# Shaping a minibinder to the surface of a bacterial glyoxalase-family protein

The surface that the binder covers on this bacterial glyoxalase-family protein is a stretch of β-strands, bordered by loops and a short helix. An 85-residue minibinder lies across it, making contact through its second and third helices. Binding was never measured, and all the structures and outcomes described here are computational predictions.

Target sequence: MKLGWVIHYVPDVAATLAFYEAAFGCTRGMMTEGGEFGTLATGETTLAFCAETFLASDGFFDFMPMRPNKLPAASEIAFVTEDVAGAYAKAVAAGALSLIAPKEKPWGQVVAYVRDLNGFQVEICSPMG

Starting binder sequence: SNEERARILREMLKELIEMLEELQEEVDPNDDEAQREADFLAYVVSMLHDRVENKIERGELSEAVQERFANIIRSFMQEVREMMQ

Predicted starting complex, target first:
């Protein structure tokens, strides 16, 4: 068994993909023409997004919508980069909400936290070691 | 009619699935990202198929619902075409 993809439900798939490209330098994967589904090219595990309206159209199942003015879900996405300060600045300039500005941890890792346009928590950190 | 709307959607889904099978055969096996994109699209097409069949089975295929599904199927077909280019 391997982790194939992680799917976040969002109000606007196209806007979310564009935000991740601008804020985090992600490369876009695919997006259906109507914006029902979209992916980022994030390596072996695909970070994907599904439109909330697609799920709502057939009453498939209930979920708690993520919103920027509500508490974040008990989860986070962590991006690893050698330049945390630069990546953090880029994310904030693109509209990410700052939670914790870059700080060096006692073990030498630099770590920052933001929320994406939908309110999902995102960690930006340097490699371990 | 309900039966005619269901027949139309099933034919569109059959075409989409056939297009997807062609995509899966044509994707470069050395292009890992293209492989992952095709796999994800195959997963969401399977989910769409099940949702359409559930609506038909429940007798909930109004003209508005049929039109919405038809647009989604065409959206997925367009993505398959783009990935084959």
């Amino acid at each position: 068994m391997k982790l194939g993809w992680v799917i976040h439900y969002v109000p606007d798939v196209a806007a979310t993909l564009a935000f991740y490209e601008a804020a985090f330098g992600c490369t876009r994967g695919m997006m259906t023409e109507g914006g029902e589904f979209g992916t980022l090219a994030t390596g072996e595990t695909t970070l994907a997004f599904c439109a909330e309206t697609f799920l709502a159209s057939d009453g498939f199942f209930d979920f708690m919508p993520m919103r920027p003015n509500k508490l974040p879900a008990a989860s986070e996405i962590a991006f690893v980069t050698e330049d945390v300060a630069g990546a953090y600045a880029k994310a904030v300039a693109a509209g990410a909400l700052s939670l914790i500005a870059p700080k060096e941890k006692p073990w030498g890792q630099v770590v920052a936290y933001v929320r994406d346009l939908n309110g999902f928590q995102v960690e930006i950190c340097s490699p371990m070691g | 009619s309900n039966e005619e709307r269901a027949r139309i959607l099933r034919e569109m889904l059959k075409e989409l699935i056939e297009m997807l099978e062609e995509l899966q055969e044509e994707v470069d096996p050395n292009d890992d990202e293209a492989q992952r994109e095709a796999d994800f699209l195959a997963y969401v097409v399977s989910m769409l198929h099940d949702r359409v069949e559930n609506k038909i089975e429940r007798g909930e295929l109004s003209e508005a619902v049929q039109e919405r599904f038809a647009n989604i199927i065409r959206s997925f077909m367009q993505e398959v075409r783009e990935m084959m280019q």

Each round edits the binder and compares it with the reference, the best design up to that point.

## The rim of the site

Round 1 pairs R51→V in helix 2 with R68→L in helix 3. Carrying these edits, the binder is predicted to be severely impaired in binding relative to the reference, here the starting design. R51 originally hydrogen-bonds to the backbone of target F54, lies against F54, L55 and F60, and forms a salt bridge with D58, while R68 touches target S57. Neither replacement can make polar side-chain contacts, but no reliable pose emerges to show which loss matters.

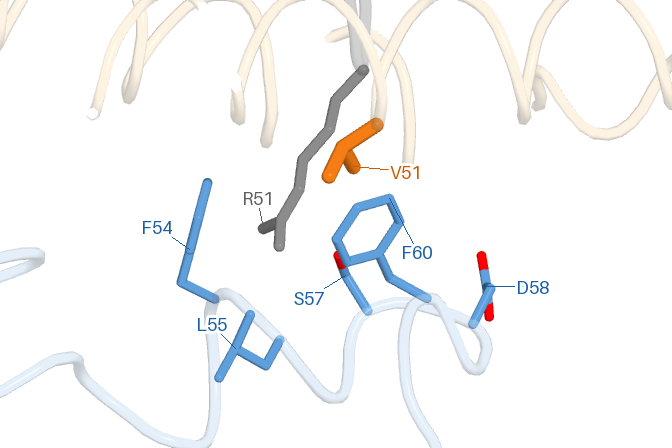
R51→V near target F54, L55, S57, D58 and F60, with the old side chain in gray, the new one in orange and target residues in blue. The close-ups each come from a single predicted structure, whose polar contacts are dashed; the text counts only contacts that most of the models share.

In round 2, the binder with E37→D should bind less avidly than the reference. The glutamate, in helix 2, rests on target G29 and M30, whereas aspartate reaches only M30. Since the charge is the same, the shorter reach is a likely cause.

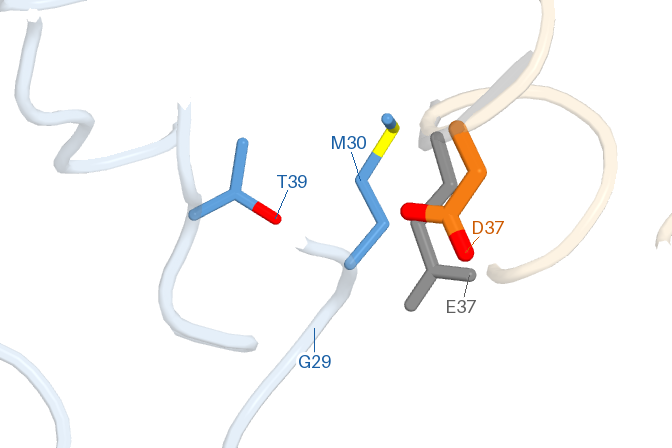
E37→D beside target G29, M30 and T39.

Round 3 examines R36→G in helix 2 with S75→Q in helix 3. Predicted binding is diminished. Glycine gives up the arginine's hold on target G43 and E44, including a hydrogen bond to the G43 backbone. Glutamine keeps the serine's hydrogen bond to target E36 but loses those to the backbone of E33 and G34. The binder shifts, drawing its F40 away from target W5 and A48. Either loop attachment may help to fix its position.

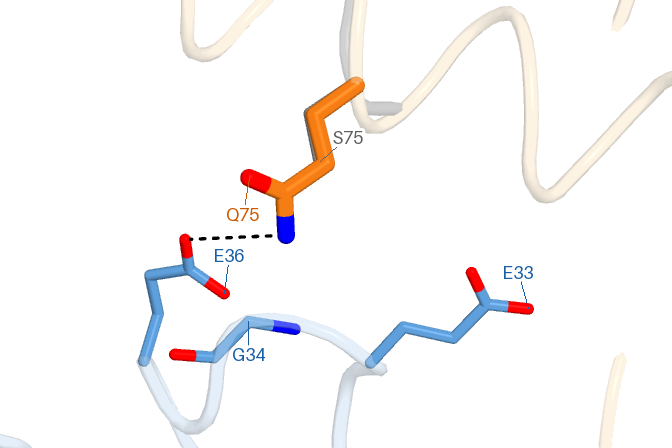
S75→Q near target E33, G34 and E36, with the old binder superimposed on the new pose.

## Target F37 and the neighbouring helix

Should round 4's V44→I and R68→Q be adopted, the target is expected to be held far more weakly. Binder V44, in helix 2, sits on target F37, and R68 meets S57 at the edge. The edited binder cannot be placed with confidence, so the two effects remain entangled.

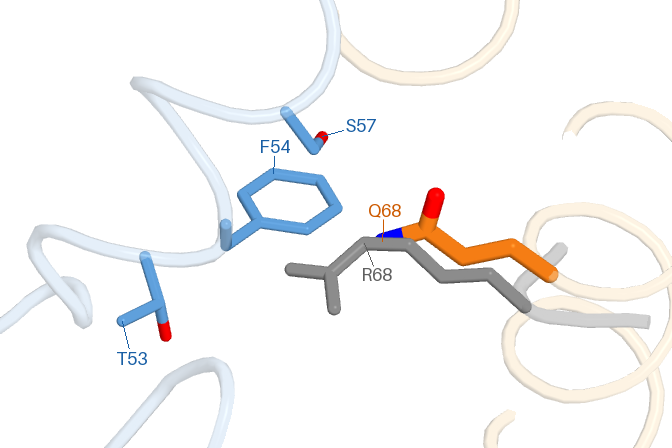
R68→Q beside target T53, F54 and S57.

Carrying V44→L and R51→Y, the binder of round 5 is greatly impaired in predicted binding. The edits enlarge the side chain over target F37 and replace the charged partner of D58 with a rigid ring. Again there is no dependable pose to interpret.

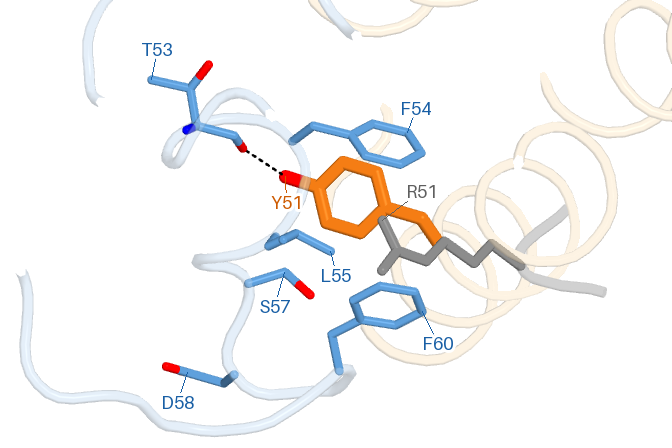
R51→Y near target T53, F54, L55, S57, D58 and F60.

With V44→L alone, in round 6, the binder should bind much less avidly than the reference. This edit suffices to abolish a credible pose, so the previous result says little about tyrosine. Leucine branches farther from the backbone than valine and may fit poorly against target F37.

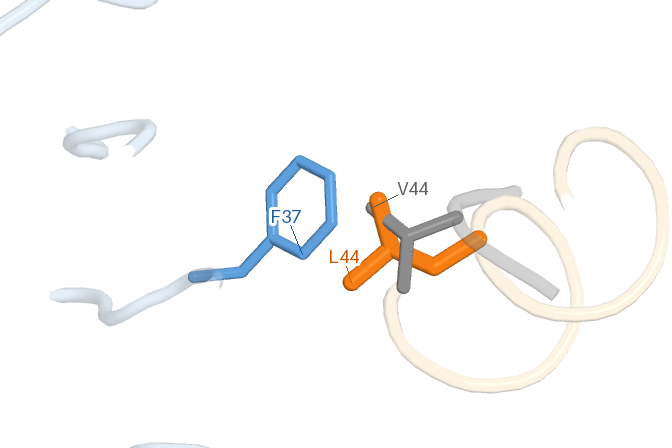
V44→L beside target F37.

## The edges of the strand surface

Round 7 examines E79→A in helix 3. Binding is predicted to be enhanced, and this design becomes the reference. The glutamate lies against target M30, M31 and T32 without a salt bridge or hydrogen bond, whereas alanine touches only T32. Removing an unpartnered charge beside the methionines plausibly outweighs the lost contact, and alanine also suits a helix.

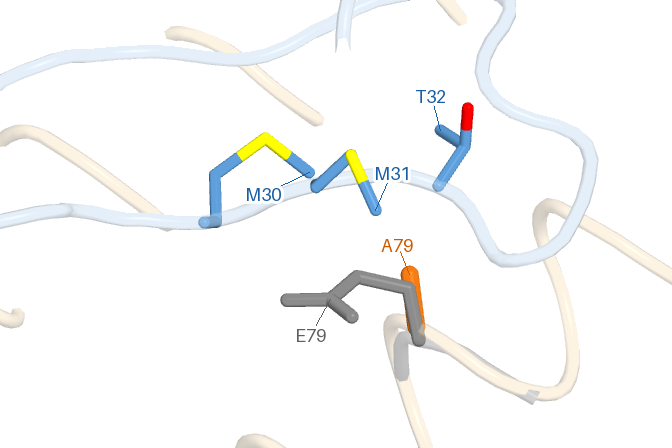
E79→A beside target M30, M31 and T32.

Should round 8's D39→K be adopted in helix 2, the modelled hold on the target will be weaker. Both side chains merely graze target W5, so the contacts do not explain the result.

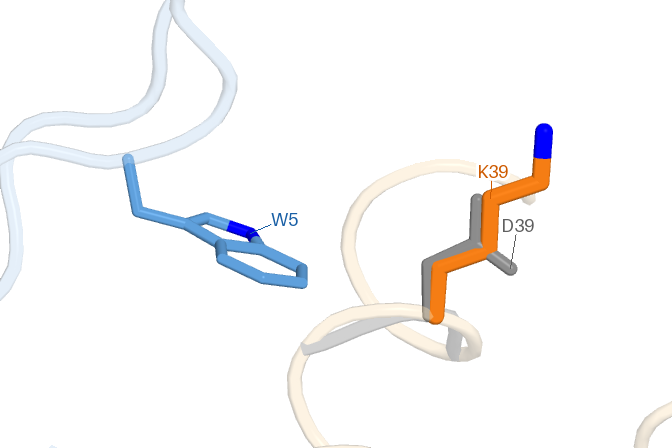
D39→K near target W5.

## The target's short helix

Carrying V44→M and R51→M, the binder of round 9 is improved in predicted binding and becomes the reference, retaining A79. Where valine touches only target F37, M44 also reaches C50 and F54. An unbranched, flexible chain may thread into space that leucine cannot use. M51 lies on target F54, L55 and D58, and although the arginine's salt bridge is gone, binder R58 now pairs with D58. Binder F69 also meets target S57. Neither methionine is tested alone, so the gain belongs to the pair.

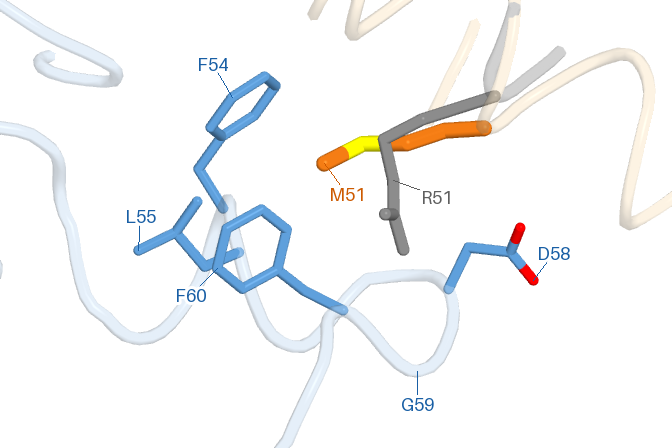
R51→M near target F54, L55, D58, G59 and F60.

In round 10, the binder with Y43→L and M51→R should bind far less avidly than the reference. In helix 2, leucine scarcely reaches target W5 and I7, which the tyrosine ring covers. R51 bonds to target D58, S57 and the F54 backbone, but binder R58 loses its salt bridge and M44 leaves F54. The new polar contacts apparently fail to compensate, though either edit could be responsible.

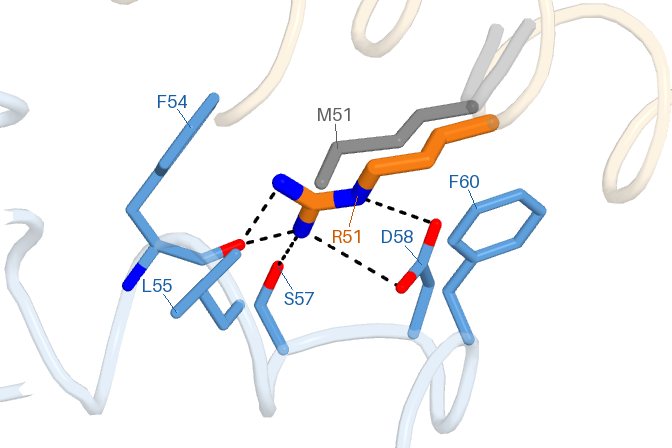
M51→R near target F54, L55, S57, D58 and F60.

Round 11 examines R68→Y. Computed binding is sharply diminished. Tyrosine presses on target S57, which the arginine now only brushes, while binder F69 loses S57, M47 loses F54 and R58 loses D58. The ring seems to gain its own contact at its neighbours' expense.

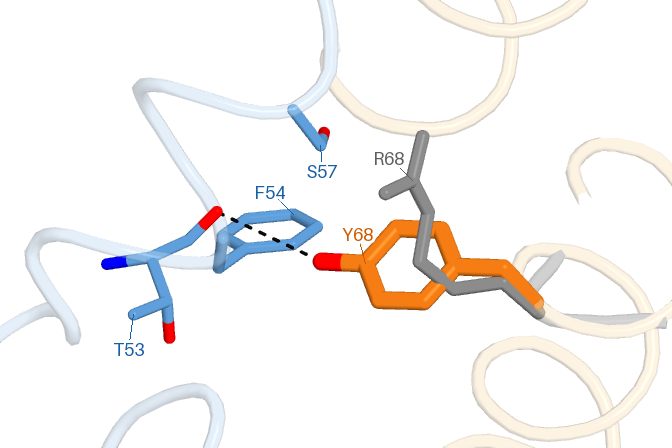
R68→Y beside target T53, F54 and S57.

## The strands around target W5 and I7

Should round 12's E33→Q and F40→V be adopted in helix 2, the target is expected to be held about equally tightly, and the reference stands. Glutamine touches target A41 as glutamate does. Valine keeps target W5 and F37 but gives up the phenylalanine's contacts with I7, T39 and A48. Small adjustments, such as binder L48 meeting target F54, may offset this loss.

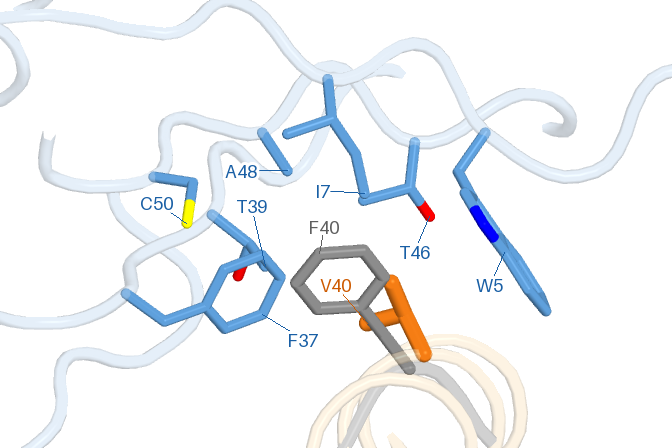
F40→V among target W5, I7, F37, T39, T46, A48 and C50.

Carrying L41→K and Y43→N, the binder of round 13 is heavily impaired in predicted binding. In the reference, these helix 2 residues cover target F37 and the W5–I7 pair, respectively. Charged and polar replacements probably suit that nonpolar surface badly, but without a trustworthy pose their roles cannot be separated.

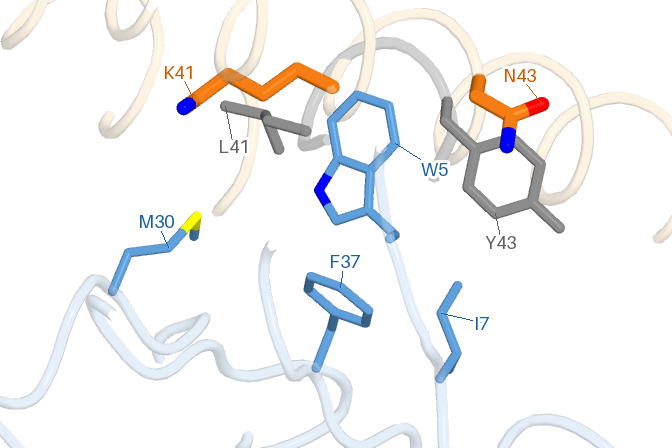
L41→K and Y43→N near target W5, I7, M30 and F37.

## The two flanks

In round 14, the binder with M51→Q should bind less avidly than the reference. Glutamine hydrogen-bonds to the backbone of target F54 and touches F60 but loses L55, while binder F69 leaves S57. Nonpolar contact here appears to be worth more than the added hydrogen bond.

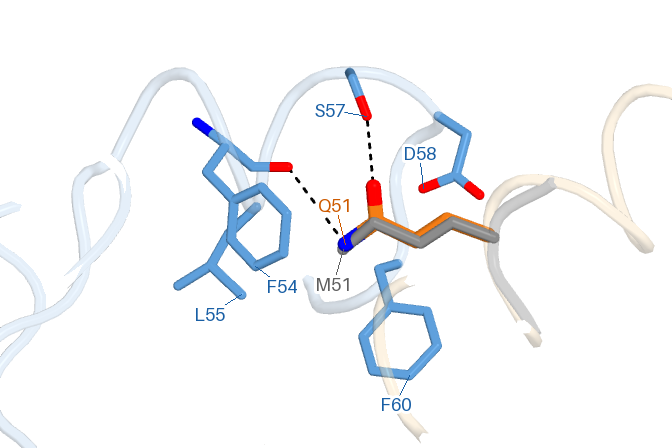
M51→Q near target F54, L55, S57, D58 and F60.

Round 15 examines L41→I with R68→Y. Predicted binding is strongly diminished. Isoleucine preserves the contact with target F37, while tyrosine meets S57 and the same neighbouring contacts vanish as in round 11. The tyrosine is therefore the likely cause.

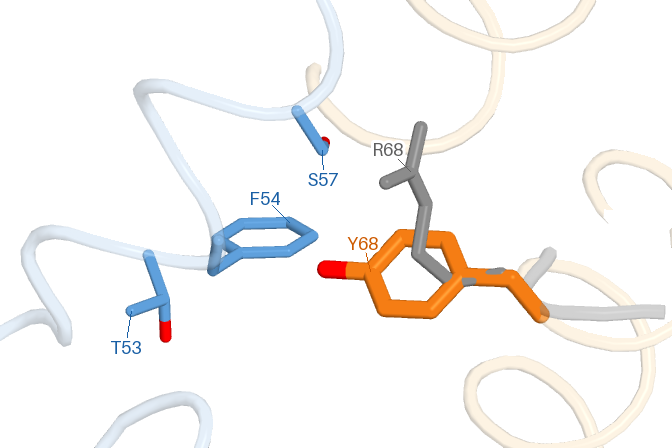
R68→Y near target T53, F54 and S57.

Should round 16's E37→I and I72→L be adopted, the target is predicted to be held more weakly. Binder I37 still meets target G29 and M30, and L72, in helix 3, still meets E36 and F54. However, binder S75 loses its bond to the target's E33 backbone and F76 leaves T32, suggesting that helix 3 sits less well against the loop.

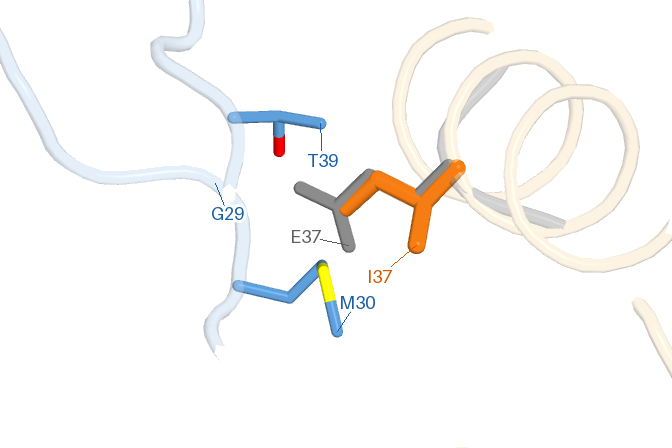
E37→I beside target G29, M30 and T39.

## The interface as a whole

The best design is that of round 9, carrying V44→M, R51→M and E79→A. Its interface is confidently modelled, and it is predicted to bind far better than the starting design.

Final binder sequence: SNEERARILREMLKELIEMLEELQEEVDPNDDEAQREADFLAYMVSMLHDMVENKIERGELSEAVQERFANIIRSFMQAVREMMQ

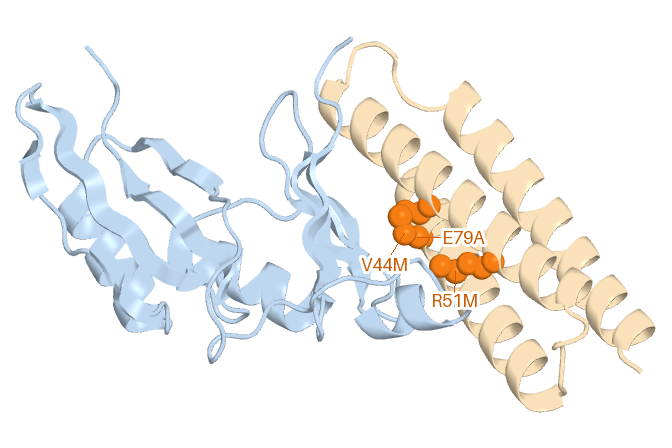
The final complex, with the target in pale blue, the binder in pale orange and the side chains that differ from the start as orange spheres.

The predictions favor a nonpolar face on helix 2. Binder F40 and Y43 cover target W5 and I7, L41 rests on F37, and flexible methionines at 44 and 51 extend the contact to C50, F54 and L55. Position 40 tolerates valine, at least alongside Q33. From helix 3, I72 and F76 add cover over target F54, and small, uncharged A79 suits the spot beside T32.

At the rim, the favored design keeps binder R36 and S75 bonded to the target's loops, E37 reaching G29, and R58 paired with D58. The predictions argue against leucine at 44, tyrosine at 68, aspartate at 37, lysine at 39 and glutamine at 51. Smaller or polar replacements for Y43 are also suspect, although they appear only alongside other edits.